Student: The target is hydroxyacylglutathione hydrolase from Pseudomonadota: MNLNSIPAFQDNYIWVLNDETGRCLIVDPGEAAPVLKAITDNRWHPEAILLTHHHNDHVGGVADLCKQFPNLVVYGPQETINKGATKIVADGDKIALLGQQFQVFATPGHTLGHICFYSAPYLFCGDTLFSGGCGRLFEGTAAPDVSIVTEN

The starting design is an 89-residue minibinder: QLYKNAAKFKGNAVIKITPLDGGYYKFEILQKAASPFKKDDYDAYLVQDGVTEKVEILSADDDIQIIKVPSDYIENSKSFGLIVFKKKQ

In silico complex, binder last:
């Protein structure tokens, strides 16, 4: 499994996780164009989109990506139902993707419905930037919160 | 606000979590570098049950911050938080 970063806007990443056969998933595609270029350049075959929350800089590319790849499944929390999610997921859910299990954790804070996705060794945190708590990542029943805050 | 001065990463973040020898975990924090992250400018802390403990930052790059986290914090079935503070000059 290879993790790839695609810069988006001035202060965001779009993440792509691919296997050795070029099957991939896309995390929080805020815009479609740089993702489409990366798919072409790397000869990837996207199978899923993972959405952490509903803000436009995380979901803005979903419609165009689904137009180009009509078989994409879009996983997201309830708040993304009108942002292109085709499968709603919640805390404790498990998703089989790319031959791995992804676990969903509710991490409310940045948005009320914010979630994270975990598949060892990667935790896709979205914009969860403040937390007073963190669950055990390997137990599956507690919500992980990781807060990383910089002094301005 | 307990965490007013904590480090804040911009944009969509990923943490790579791998075990280390000697009862620790490595947290590799992936972020978009708006400016170079220098480890000597920062302190990192674990928070569990309202108790805060300083942890070691192993290295820092433009895109990756490596933090050494004791395995007890991960494996004890209790919630924990990770906070990164920018030091004041």
């Amino acid at each position: 499994m290879n993790l790839n970063s695609i810069p988006a806007f001035q202060d965001n990443y779009i993440w792509v996780l691919n296997d050795e056969t070029g099957r991939c998933l896309i995390v929080d595609p805020g815009e479609a164009a740089p993702v489409l270029k990366a798919i072409t350049d790397n000869r990837w075959h996207p199978e899923a989109i993972l959405l952490t929350h509903h803000h436009n800089d995380h979901v803005g590319g979903v419609a165009d990506l689904c137009k180009q790849f009509p078989n994409l499944v879009v996983y997201g929390p309830q708040e993304t139902i009108n942002k292109g999610a085709t499968k709603i997921v919640a805390d404790g859910d498990k998703i089989a993707l790319l031959g791995q299990q992804f676990q969903v954790f509710a991490t409310p804070g940045h948005t009320l419905g914010h979630i994270c996705f975990y598949s060892a060794p990667y935790l896709f945190c979205g914009d969860t930037l403040f937390s007073g708590g963190c669950g055990r990542l390997f137990e599956g029943t507690a919500a992980p919160d990781v807060s990383i805050v910089t002094e301005n | 606000q307990l965490y007013k001065n904590a480090a804040k990463f911009k944009g969509n973040a990923v943490i790579k979590i791998t075990p280390l020898d000697g009862g620790y975990y490595k947290f590799e924090i992936l972020q978009k570098a708006a400016s170079p992250f220098k480890k000597d400018d920062y302190d990192a802390y674990l928070v569990q049950d309202g108790v805060t403990e300083k942890v070691e930052i192993l290295s820092a790059d433009d895109d990756i911050q490596i933090i050494k986290v004791p395995s007890d914090y991960i494996e004890n079935s209790k919630s924990f938080g990770l906070i990164v503070f920018k030091k004041k000059q």

How does it sit?

Tutor: Structures and binding changes here are all computed predictions, unconfirmed by measurement. The binder's first strand, including A13, I15 and I17, forms backbone hydrogen bonds along target P121 to G126. Binder V14 nestles among target L3, W15, Y122 and F124, while binder N12 reaches target D28 and H58.

Student: The first candidate makes loop substitutions A7P and S79A. The alanine grazes target V149 and T150, the serine G133 and G135. Is it predicted to bind more tightly?

Tutor: No, about as tightly, so the start remains the working design. The pose shifts, the proline brushes target S131 and R136, and binder A79 has no stable partner. Gains and losses elsewhere may cancel.

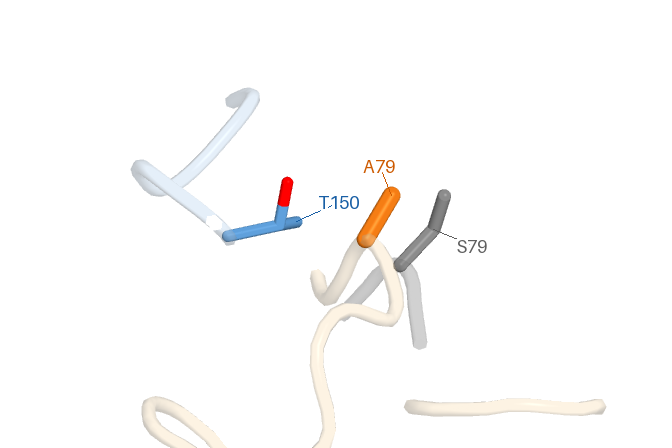
S79A near target T150, with the old binder overlaid on the new pose, old side chain gray, new orange and target blue. These views use one predicted model apiece and draw its polar contacts as dashes; some don't hold up in repeat predictions, and the text doesn't count them.

Student: Binder D63, in a loop, hydrogen-bonds to target Y13. Will D63E strengthen predicted engagement?

Tutor: No, it stays about as strong. The pose shifts and that bond disappears, suggesting it contributes little.

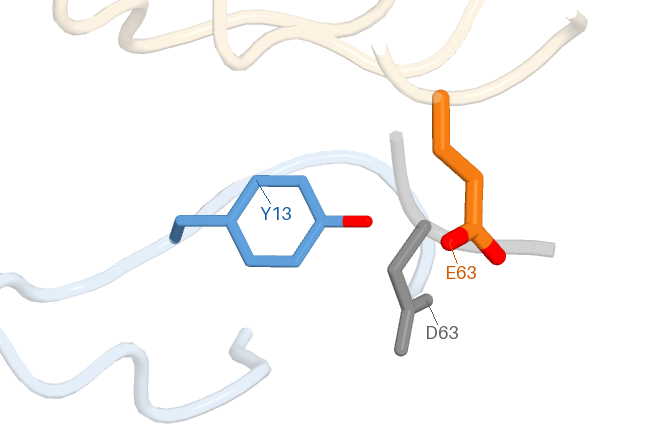
D63E beside target Y13.

Student: Binder V14 occupies its hydrophobic cluster, and Q31, on the second strand, skims target Y13. Could V14F with Q31I boost predicted affinity?

Tutor: No, it likely reduces binding greatly. No reliable pose emerges, so contacts cannot explain why. Phenylalanine may crowd the cluster, but neither substitution is isolated.

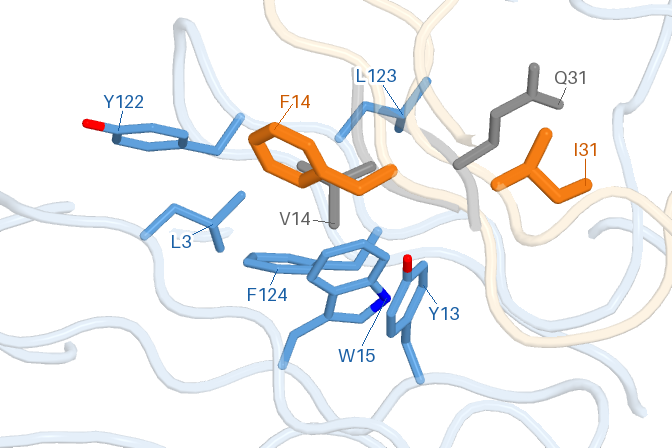
V14F and Q31I with target L3, Y13, W15, Y122 and F124.

Student: I83V shortens a seventh-strand residue grazing target S147. Is modelled binding tighter?

Tutor: No, about as tight. Valine rests against target V149 and binder F80 meets target P144, without evident benefit.

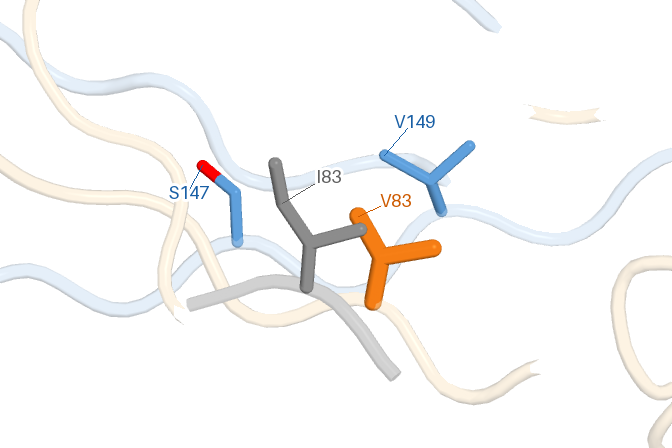
I83V with target S147 and V149.

Student: Binder loop residue A6 brushes target V149 to E151, and the binder's helical I74 leans on target F138. Will A6L with I74A engage more strongly in the model?

Tutor: No, about as strongly. In a shifted pose, leucine meets target C134 and alanine only grazes target T150, perhaps trading one hydrophobic contact for another.

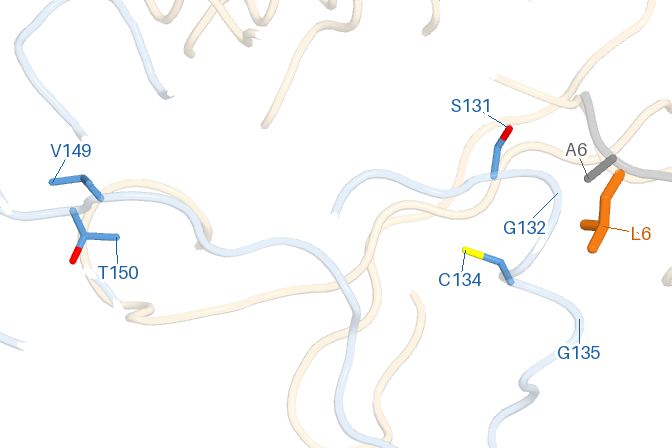
A6L with target C134, V149 and T150.

Student: A6R and A7P replace both loop alanines that skim target V149 and T150. Could they raise predicted affinity?

Tutor: No, binding likely stays level. Arginine brushes target F130 and T150, and proline finds no lasting contact, so these positions seem peripheral.

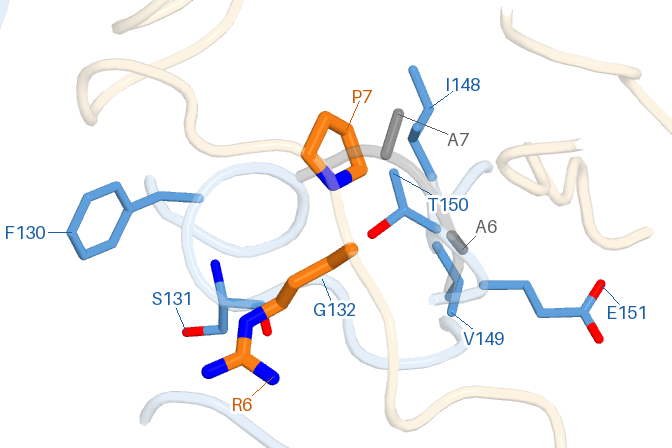
A6R and A7P with target F130, V149 and T150.

Student: Binder Y73, in the helix, has no stable partner, and I83 grazes target S147. Is Y73L with I83Y expected to bind more tightly?

Tutor: Yes, more tightly, and this becomes the working design. The pose shifts, but leucine still lacks a partner and tyrosine only brushes target L137 and V149. These contacts don't explain the gain, and neither substitution earns separate credit.

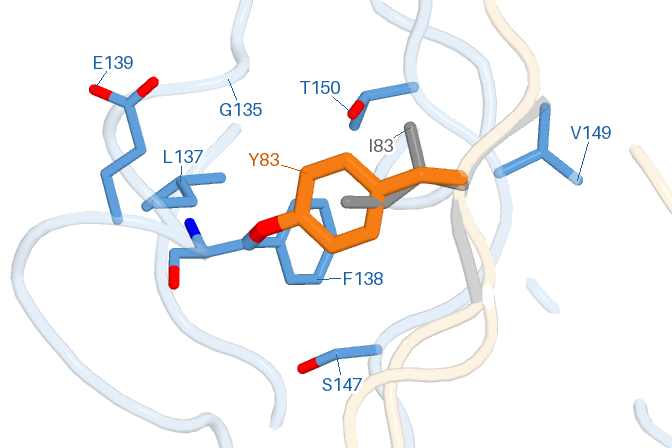
I83Y with target L137, S147 and V149.

Student: Binder F80, in a loop, lightly touches target D145 and I148. Will F80P strengthen predicted engagement?

Tutor: Yes, and it is carried forward. The pose shifts, setting proline against target T107 and F130, and binder Y83 against target S131. Proline restricts the backbone, which may shape the loop to fit this surface.

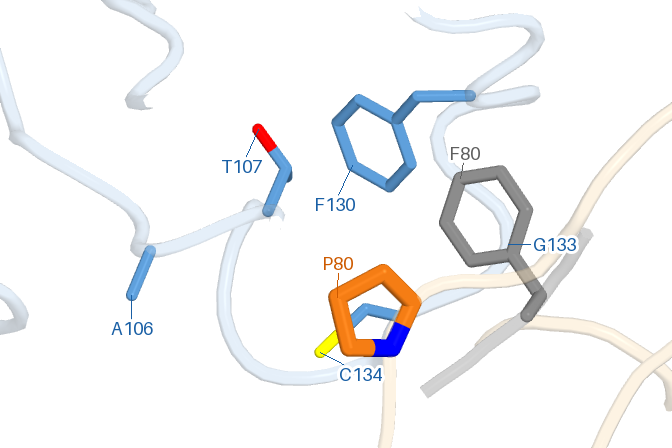
F80P with target T107 and F130, the old binder overlaid on the new pose.

Student: Binder L82 skims target L129 to S131, while its strand neighbor Y83 presses on target L129 and S131. Could L82F with Y83I boost predicted affinity?

Tutor: Yes, it likely boosts binding, and both join the working design. Phenylalanine still only skims, but the restored isoleucine keeps the packing and adds a backbone hydrogen bond with target L129. Binder S77 also bonds to target C134's backbone. Isoleucine favors strands and may aid pairing in this pose, though phenylalanine could contribute.

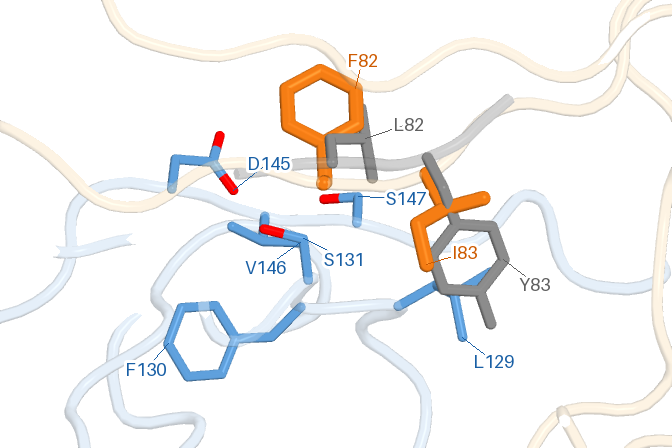
L82F and Y83I with target L129, F130 and S131.

Student: Binder A6 now lacks a steady contact, and V14 remains in its cluster. Does A6W with V14F bind more tightly in the model?

Tutor: No, far less tightly. Tryptophan finds no partner. Phenylalanine keeps valine's neighbors, but binder K16 loses target Y122, and binder S77 loses target G133 and C134. Both candidates containing V14F fare badly, suggesting the ring is too bulky, although it never appears alone.

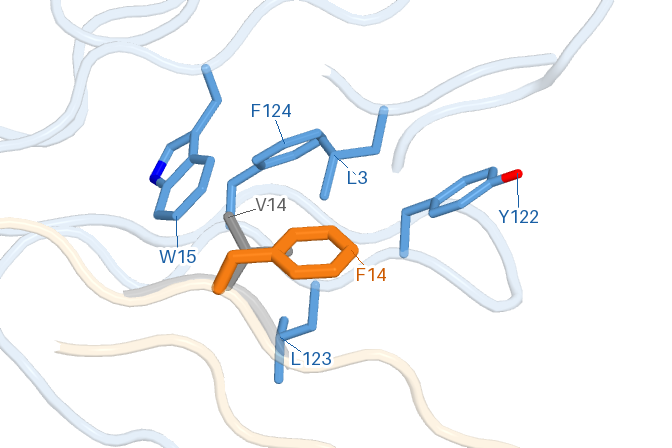
V14F among target L3, W15, Y122 and F124.

Student: Binder G11, in a loop, grazes target N12, G126 and D127, and binder I74 now rests on target G133. Will G11D with I74N strengthen modelled engagement?

Tutor: No, it becomes far weaker. The pose shifts, and the new aspartate lies near target D11, D57 and D127, where like charges probably repel. Asparagine merely brushes target V146, and binder S77 and P80 lose contacts, so either substitution may matter.

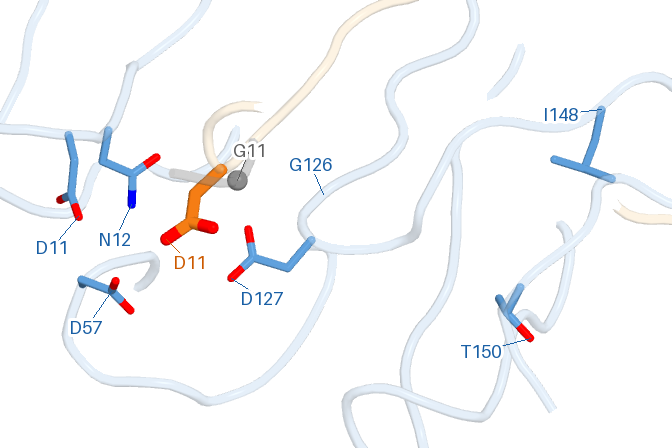
G11D with target D11, D57 and D127.

Student: G11T changes that same glycine, and K16W replaces a first-strand lysine lying against target P121 and Y122. Could the pair raise predicted affinity?

Tutor: No, it likely reduces binding. Threonine meets target N12 and Y13, and tryptophan keeps lysine's partners. The contacts offer no clear cause; the loop may need glycine's flexibility, or tryptophan may fit poorly.

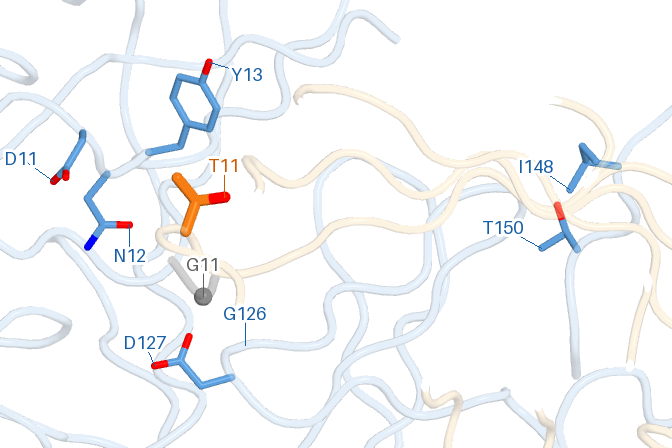
G11T with target N12, Y13 and D127.

Student: Binder I74 sits on target G133, and binder P80 on target F130. Is I74L with P80F predicted to bind more tightly?

Tutor: No, far less tightly. The binder adopts a different pose, where neither new residue holds a contact. Given F80P's earlier gain alone, losing proline probably matters, though leucine may add harm.

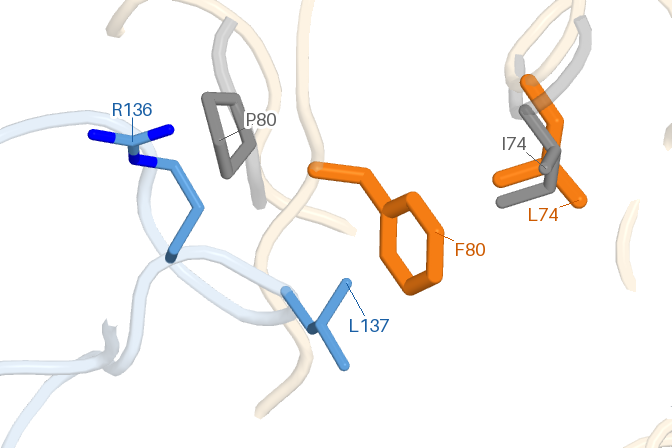
I74L and P80F with target R136 and L137, the old binder overlaid on the new pose.

Student: On the binder's first two strands, T18 grazes target P121 and Y25 leans on target F138. Will T18F with Y25F engage more strongly in the model?

Tutor: No, about as strongly, so neither is kept. The new rings lie against those same partners, while some contacts elsewhere lapse. The tyrosine hydroxyl seems dispensable.

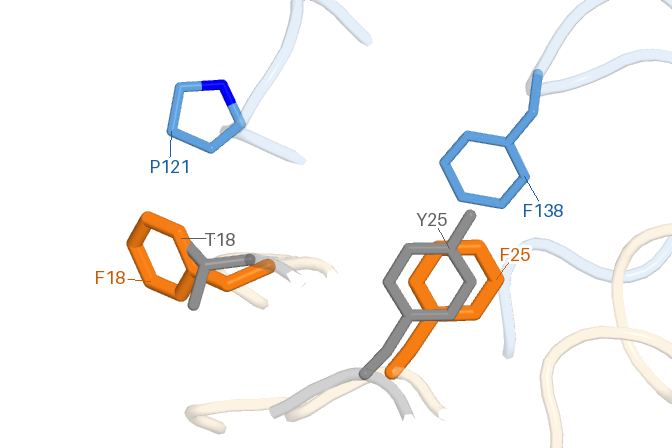
T18F and Y25F with target P121 and F138.

Student: Binder I17 pairs its backbone with target P121 and packs against target L123. Could I17K boost predicted affinity?

Tutor: No, it likely reduces binding. Lysine keeps the backbone bond but contacts target Y118 instead of L123. A flexible, charged side chain probably replaces isoleucine's hydrophobic packing poorly.

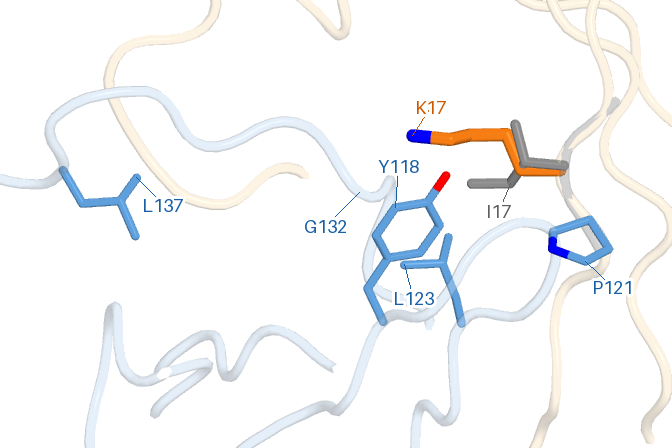
I17K with target Y118, P121 and L123.

Student: Binder Q31 now rests on target L129, and the binder's helical E75 skims target G135. Is Q31W with E75H expected to bind more tightly?

Tutor: No, less tightly. Histidine meets target F138, but tryptophan leaves target L129 and only brushes Y13. Binder N12 also trades its bonds to target G126 and D127 for others. Those losses may outweigh the gains, with neither substitution isolated.

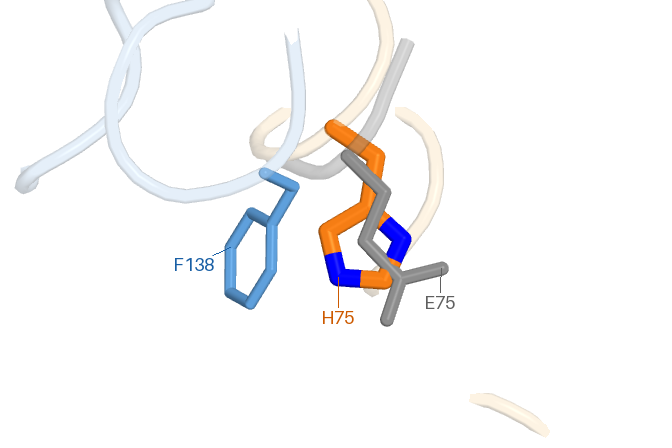
E75H beside target F138.

Student: Which design is best overall?

Tutor: The one carrying Y73L, F80P and L82F, with I83 restored, is predicted to bind far better than the start: QLYKNAAKFKGNAVIKITPLDGGYYKFEILQKAASPFKKDDYDAYLVQDGVTEKVEILSADDDIQIIKVPSDLIENSKSPGFIVFKKKQ

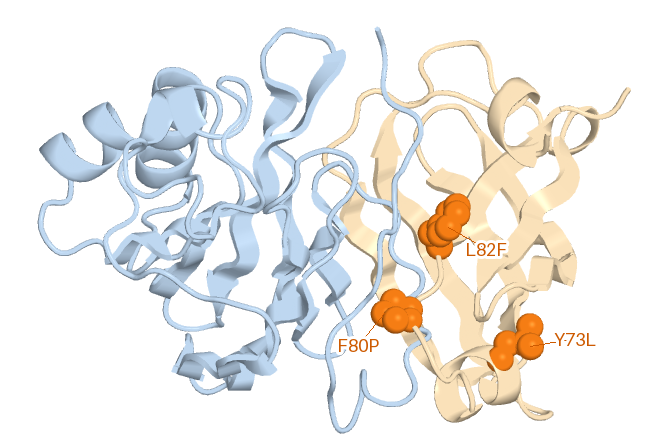
The final complex, target pale blue and binder pale orange, with side chains that differ from the start as orange spheres.

Student: What does this target want from a binder?

Tutor: The predictions favor backbone pairing along two stretches: binder N12 to I17 against target P121 to D127, and binder G81 and I83 against target L129 to G133. On the binder, they favor compact valine at 14, branched hydrophobic residues at 17 and probably 83, and proline at 80 against target F130. Binder I15 adds hydrophobic packing and N12 and S77 add polar bonds, though none is varied.

They disfavor lysine at binder position 17. Less certainly, since these substitutions come in pairs, they argue against a large ring at 14 or 31, replacing I74, and replacing G11, especially with an acid facing the target's aspartates.